The target is a Transposase IS200-like domain-containing protein from Gammaproteobacteria.

Target sequence: MSSKPEQHRGWYTTRRIPHFDAAHTFQFISFRLSDSLPPTVLSDMKAEADMRSTSEKSTALRTSMEAFLDRGYGCCLLAEPEMAAQLGQAFAFYDGRRYELIAWCVMPNHVHILIKPMTSLSRIVQGWKTWSARWAYQHAQQLHLHMPPNGFWMRGYWDRYIRDEIHFQAAIAYIHQNPVKAGLCSHAQDWVWSSAKQSECGLGPVNP

Starting binder: MKEISRDELKILIITFIKEGLDDKEEAKRLYKKFMEGYDKKENFEELLEYAKEVLGDYFEDFELPIEFWRRQ

Modelled complex:
Amino acid sequence: MSSKPEQHRGWYTTRRIPHFDAAHTFQFISFRLSDSLPPTVLSDMKAEADMRSTSEKSTALRTSMEAFLDRGYGCCLLAEPEMAAQLGQAFAFYDGRRYELIAWCVMPNHVHILIKPMTSLSRIVQGWKTWSARWAYQHAQQLHLHMPPNGFWMRGYWDRYIRDEIHFQAAIAYIHQNPVKAGLCSHAQDWVWSSAKQSECGLGPVNP
Amino acid sequence: MKEISRDELKILIITFIKEGLDDKEEAKRLYKKFMEGYDKKENFEELLEYAKEVLGDYFEDFELPIEFWRRQ
């Protein structure tokens, strides 16, 4: 109880999905540009998912959202090389100090990250969002960037803890293969804005 | 190394309010409060103190940009 009070007291809440945050678990995280998924499309996906059981509903909704995001709707500012570089820097900044960075991928309108958090997950995500969006706000006018009209990032994030070693390996593979599945490249290592770029095997961070 | 300028600090604060907070109505309230007084803060230290006043408890969540400074 008292050994890690921030992680076990329930103070970690959002107005959306409660986030379980434990220093000794791996967390899969995703967040997206504010214009990447139209509200009407999301409403239709939710209605379709509501025809399923509670557990199937959550999985169906996530699968539909990920498929739609992979089609590249919205401004897709994360496809800009300098913007993607800012995200990579943000993910790496606290690696080894506030979390262990396991795998990551920058898609044109959303990101996927796998970490072992050592601090509050919400503060980690807040820092990533603030730092990366700062770059976009600083350079929008100079670089004629087509910014999302209602803020850069969609509020909140999606997270899921990793259940076991098989799930862990599947999450890494998912992150690294997402650009291939979306048709952005032929091999995971060809996507520059991914931890796969530094891994010959596509198994995530294995060797220094 | 190098310090973050007043203007860079301003951008970091505005970005945190707009992007780092999940509560939309709270973000709107803090943004309005910050924008009403920030221009009268002429240097880095004055602006930082104003940010602490405006953000209150949220200032602790402003860690990544602050930590990046300290490393600079």

Nothing here is measured experimentally; all structures and binding effects are computational predictions.

Problem: F16→I/K24→L in the starting binder: keep or toss, binding-wise?

Solution: Toss; predicted binding worsens, so the starting design remains the baseline. Binder F16, in helix 1, rests against target T130, which the smaller isoleucine hardly reaches. L24 still lies against target R155, as the lysine does. Elsewhere, the salt bridge from binder E67 to target R97 is among the contacts lost. Looser packing at position 16 is a plausible cause, though the swaps are not separated.

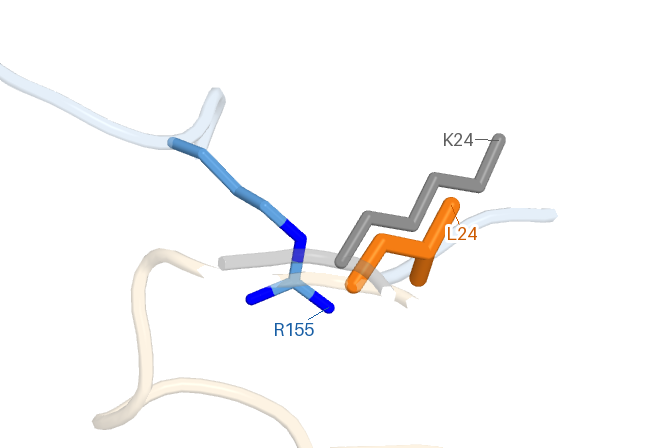
The K24→L swap, with the old side chain in gray, the new one in orange and target R155 in blue. Here and below, any dashes link polar atoms that lie close in one sampled model; the text goes by what most predictions agree on, which may be fewer bonds.

Problem: Following G20→Q/R71→E, how does the candidate compare with the baseline in binding the target?

Solution: It is predicted to bind far worse, with no reliable placement on the target. In the baseline, the backbone of binder G20 hydrogen-bonds to target Q126, and adding a side chain may disturb that close approach. Binder R71 leans on target F93 near the like-charged R97, so glutamate looks attractive electrostatically, but no benefit shows in this pair.

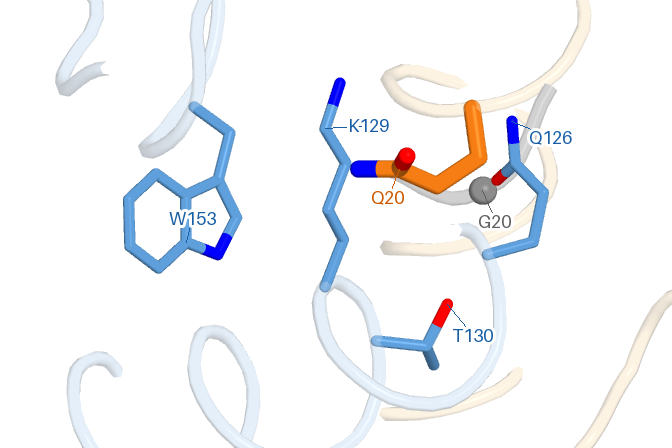
G20→Q beside target Q126, K129, T130 and W153.

Problem: Hypothetically, would T15→A/E19→D make this binder worse at binding the target or better?

Solution: Far better, by prediction, and this becomes the baseline. Both helix 1 side chains shrink. A15 gives up target T130 but stays against A133, R134 and Y137. D19 keeps the glutamate's hydrogen bonds to target Y137 and the backbone of F152 and W153, while adding packing against G151 and W153. Binder I11 also gains target R134, and binder F16 gains target Q126. Together, the shorter side chains may let the helix settle more snugly.

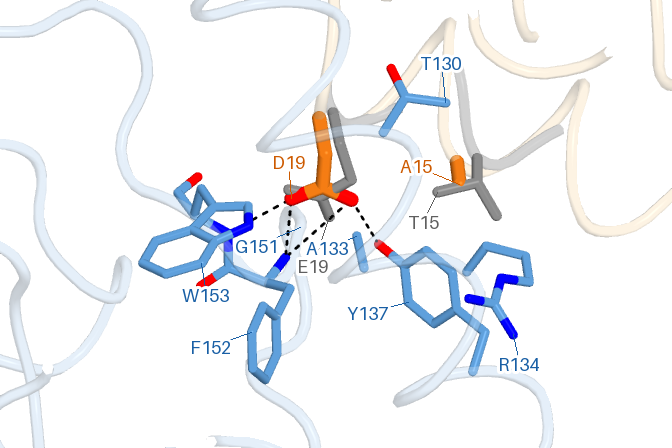
T15→A/E19→D among target T130, A133, R134, Y137, G151, F152 and W153.

Problem: Is the interaction with the target likely to be reinforced by G20→Y/A27→L?

Solution: No, it is predicted to be severely undermined, and no dependable complex emerges. In the baseline, binder A27 only grazes target R155, whereas G20 bonds through its backbone to target Q126. As with glutamine, tyrosine may demand room that glycine does not need, although the leucine could contribute.

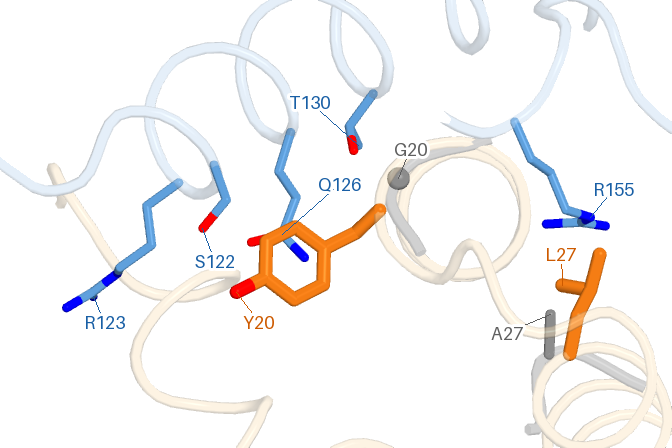
G20→Y/A27→L overlaid on the baseline pose, near target R123, Q126, T130 and R155.

Problem: E60→K/D61→N: keep or toss, as far as binding goes?

Solution: Either. Predicted binding is about the same, and the baseline stays. Binder position 60 only brushes target R123, whichever charge it carries. N61 trades the aspartate's salt bridge with target R123 for hydrogen bonds to R123 and Q126, suggesting that neutral polar contacts can stand in for the charge pair.

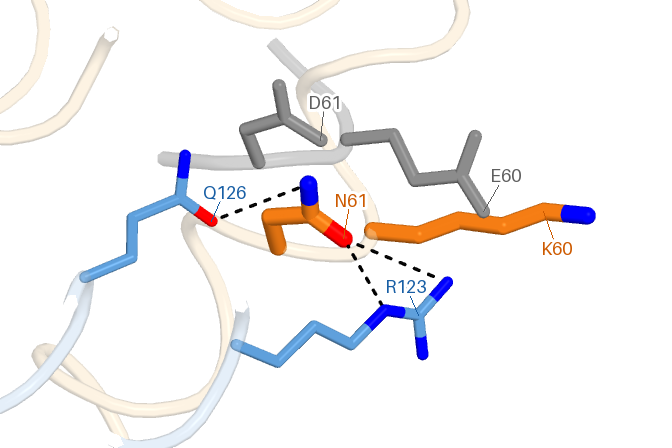
E60→K/D61→N with target R123 and Q126.

Problem: After A15→N/D19→N, how does binding compare with the baseline?

Solution: It is predicted to be far worse, and the bound arrangement is uncertain. Asparagine puts a larger, polar group where binder A15 fits against target A133, R134 and Y137. At binder position 19, it removes the charge and replaces an acceptor oxygen with a donor, probably a poorer match for the target's backbone NH groups. Either swap could be responsible.

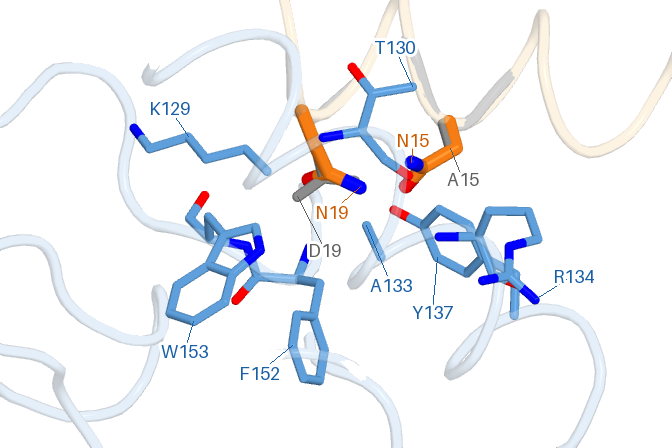
A15→N/D19→N overlaid on the baseline pose, with target A133, R134, Y137, F152 and W153.

Problem: Would F16→Q/L21→Y be expected to make binding worse or better?

Solution: Much worse; the prediction yields no trustworthy complex. Glutamine removes the binder's aromatic ring from target Q126 and T130, which may cost useful packing. Binder L21 bonds to target R155 through its backbone, so that contact does not explain what tyrosine would do.

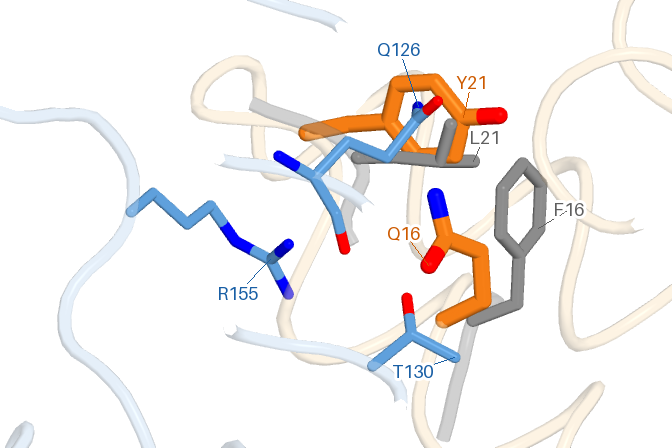
F16→Q/L21→Y overlaid on the baseline pose, beside target Q126, T130 and R155.

Problem: Is A15→F/D61→E likely to reinforce the interaction?

Solution: No, predicted binding falls sharply, and the binder cannot be placed with confidence. E61 retains the charge that pairs with target R123. The likelier culprit is F15, a bulky ring where alanine already sits close against the target helix bearing A133, R134 and Y137.

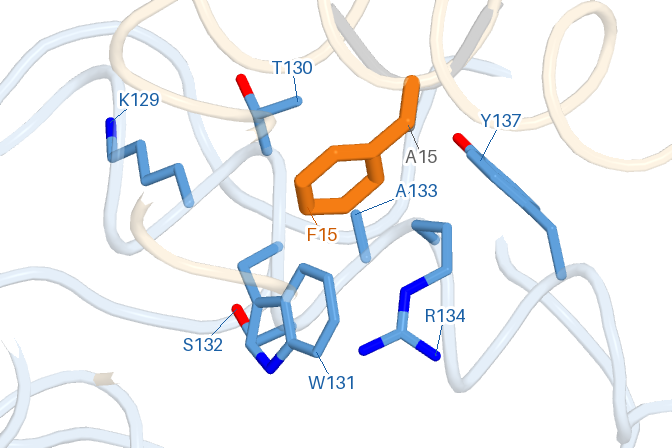
A15→F overlaid on the baseline pose, among target T130, A133, R134 and Y137.

Problem: K18→R/P65→Q: keep or toss, binding-wise?

Solution: Keep; predicted binding improves, and both swaps join the baseline. R18 preserves the binder's backbone hydrogen bond to target R155. Q65 touches target T130 as proline does, but adds a hydrogen bond to the backbone of G127. That bond and the removal of a proline from helix 4 may outweigh losses elsewhere, including the bond from binder E67 to target Y94. Neither swap is tested alone.

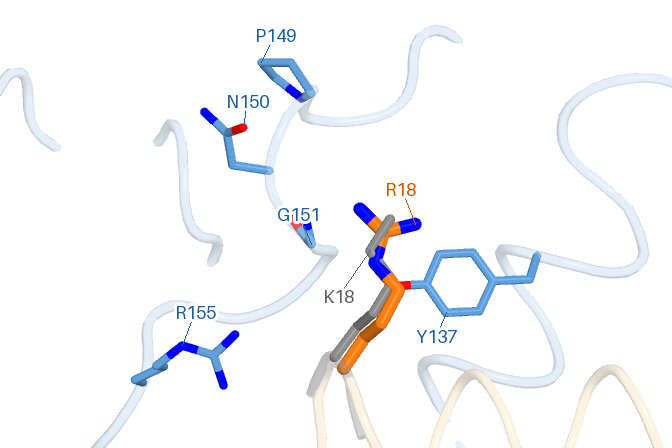
K18→R near target Y137, P149, N150, G151 and R155.

Problem: Following D22→S/K24→E, how does the candidate's binding compare with the baseline's?

Solution: It is predicted to be comparable, and neither swap is carried forward. S22 loses the aspartate's hydrogen bond to the backbone of target G156 and merely skims R155. E24 lies against target R155, as lysine does, without forming a salt bridge. These positions seem tolerant, unless the effects cancel.

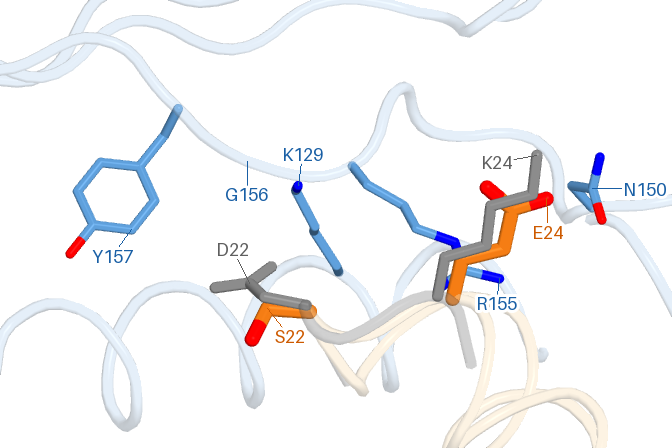
D22→S/K24→E with target K129, R155, G156 and Y157.

Problem: Hypothetically, would R18→L/K24→E make binding worse or better?

Solution: Neither, by prediction, so the baseline stands. L18 keeps the backbone bond to target R155, which needs no particular side chain, and adds packing against Y137. E24 again rests on target R155. Losses elsewhere, including binder D19's packing against target Y137 and binder Q65's bond to target G127, may offset the gain.

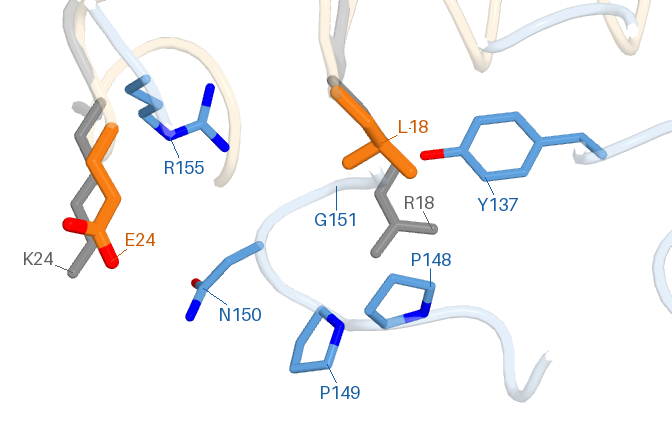
R18→L/K24→E near target Y137, P149, N150 and R155.

Problem: Is the interaction likely to be strengthened by D61→E/F68→P?

Solution: No, it is predicted to be greatly weakened. E61 preserves the salt bridge to target R123. Binder F68, however, nestles among target Q89, A90, F93 and W131, and proline reaches only F93. Binder Q72 also loses target W131. Lost aromatic packing, perhaps compounded by proline distorting helix 4, is the likely explanation.

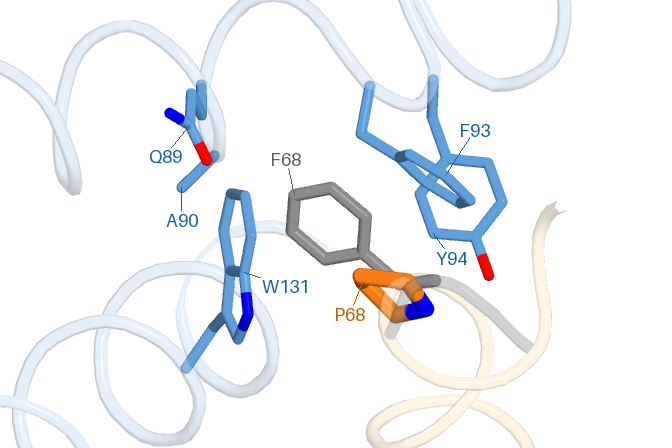
F68→P among target Q89, A90, F93, Y94 and W131.

Problem: D19→Y/F68→L: keep or toss for binding?

Solution: Toss; predicted binding worsens greatly, leaving no credible bound structure. Tyrosine is unlikely to reproduce the compact hydrogen-bond network between binder D19 and target Y137, F152 and W153. Leucine stays hydrophobic but offers target F93 and W131 less surface and no ring. Both sites may suffer.

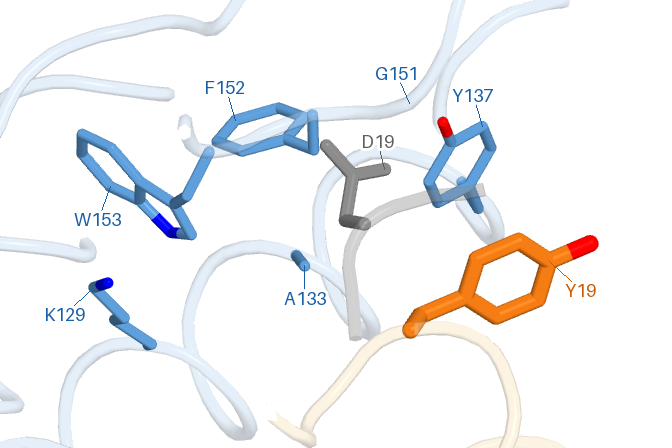
D19→Y beside target A133, Y137, G151, F152 and W153.

Problem: With I17→W/Q72→Y, how does the candidate bind relative to the baseline?

Solution: It is predicted to bind worse. W17, like isoleucine, scarcely reaches target R155. Y72 gives up the glutamine's packing against target W131 for glancing contact with Q89 and F93. Binder D61 gains a salt bridge to target R98, but binder G20 loses its bond to target Q126. The added bulk may shift the binder without improving its fit.

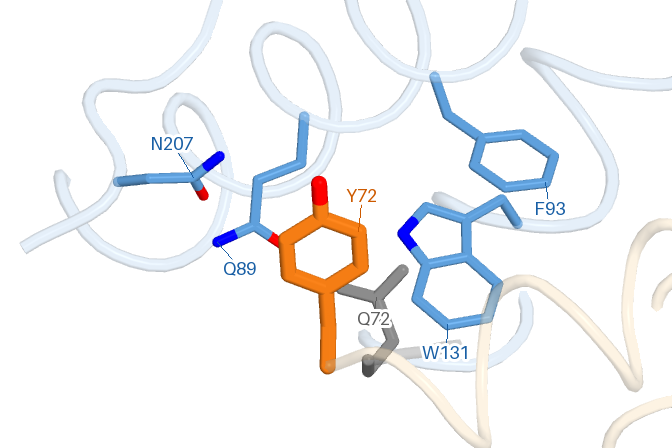
Q72→Y with target Q89, F93, W131 and N207.

Problem: Would L21→F/Q65→M, hypothetically, leave the binder worse or better at binding?

Solution: Far worse in the prediction, which finds no convincing placement. Methionine cannot replace the hydrogen bond from binder Q65's side chain to target G127. This candidate also repeats the pairing of an aromatic residue at binder position 21 with a steep decline, though L21's backbone contact does not reveal why.

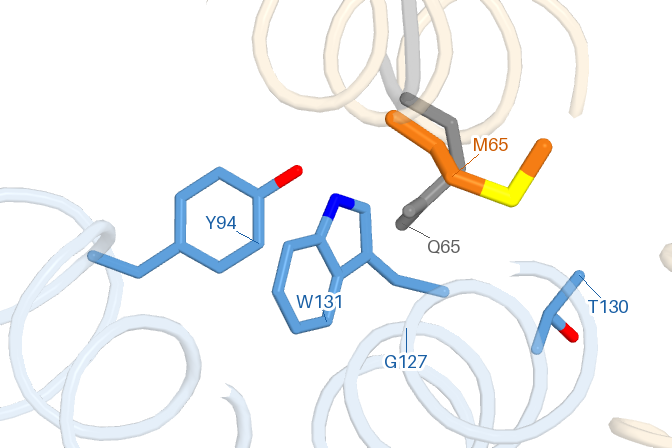
Q65→M near target Y94, G127, T130 and W131.

Problem: Is F16→K/F68→Y likely to reinforce the hold on the target?

Solution: No, predicted binding is badly undermined, and the complex is unresolved. Lysine replaces the binder's ring over target Q126 and T130 with a flexible, positive chain beside an already basic target helix. Y68 adds a hydroxyl that may fit poorly among target A90, F93 and W131. The two effects cannot be told apart.

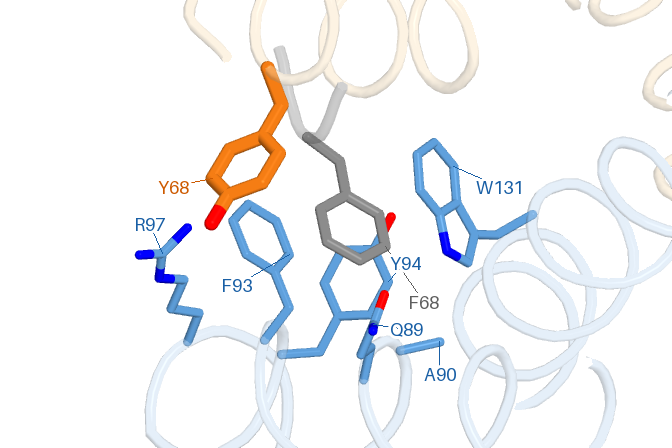
F68→Y overlaid on the baseline pose, among target Q89, A90, F93 and W131.

Problem: I17→Y/A27→W: keep or toss, binding-wise?

Solution: Toss; predicted binding worsens. W27 reaches target R155 more fully than alanine, but Y17 makes no consistent contact. Despite new salt bridges elsewhere, binder R71 loses target F93, and binder G20 loses its bond to target Q126. That bond also disappears in the W17 candidate, hinting that a large ring here disturbs the end of helix 1.

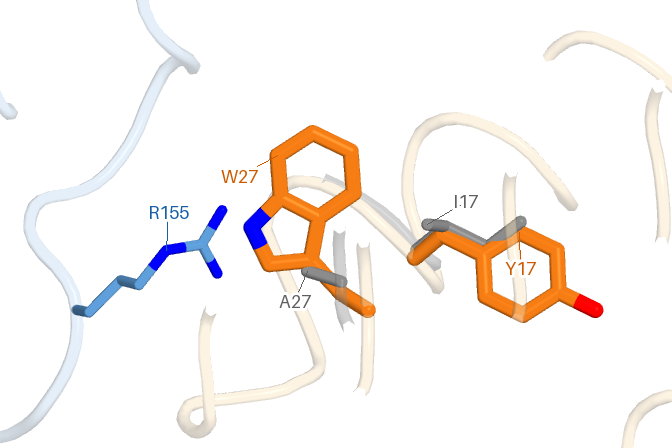
I17→Y/A27→W with target R155.

Problem: Following D22→Q/Q65→M, how does binding compare with the baseline?

Solution: It is predicted to be far worse. Q22 retains the hydrogen bond to target G156. M65 lies against target G127, T130 and W131 but loses the bond to G127, and binder D19 stops packing against target Y137. Methionine is suspect, since both candidates carrying it fare badly. Yet the R18→L/K24→E candidate loses those same contacts without penalty, so they do not fully explain the drop.

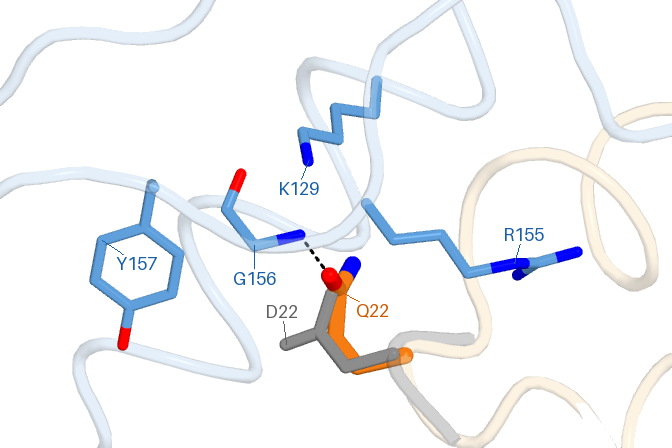
D22→Q beside target K129, R155, G156 and Y157.

The best design overall carries T15→A/K18→R/E19→D/P65→Q and is predicted to bind far better than the starting binder.

Final sequence: MKEISRDELKILIIAFIRDGLDDKEEAKRLYKKFMEGYDKKENFEELLEYAKEVLGDYFEDFELQIEFWRRQ

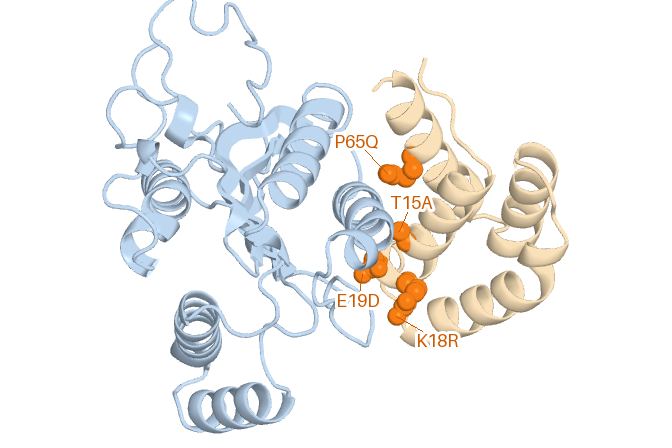
The whole final complex, with the target in pale blue, the binder in pale orange and side chains that differ from the start as orange spheres.

The predictions favor a binder that grips this target with helices 1 and 4, although paired swaps make each positional preference an inference. On helix 1, they favor a small alanine at 15 against target A133, R134 and Y137, and phenylalanine at 16 over target Q126 and T130. Position 19 suits a short carboxylate that bonds to target Y137 and the backbone of F152 and W153, and position 20 suits glycine. On helix 4, they favor polar glutamine at 65 beside target G127 and phenylalanine at 68 against target F93 and W131.

Binder positions 18, 22, 24 and 60 appear more forgiving, and 61 accepts asparagine as well as aspartate. The predictions argue against added bulk at 15 or 20, a neutral residue at 19, methionine at 65, replacing the phenylalanines at 16 and 68, and large aromatic side chains at 17, 21, 27 or 72.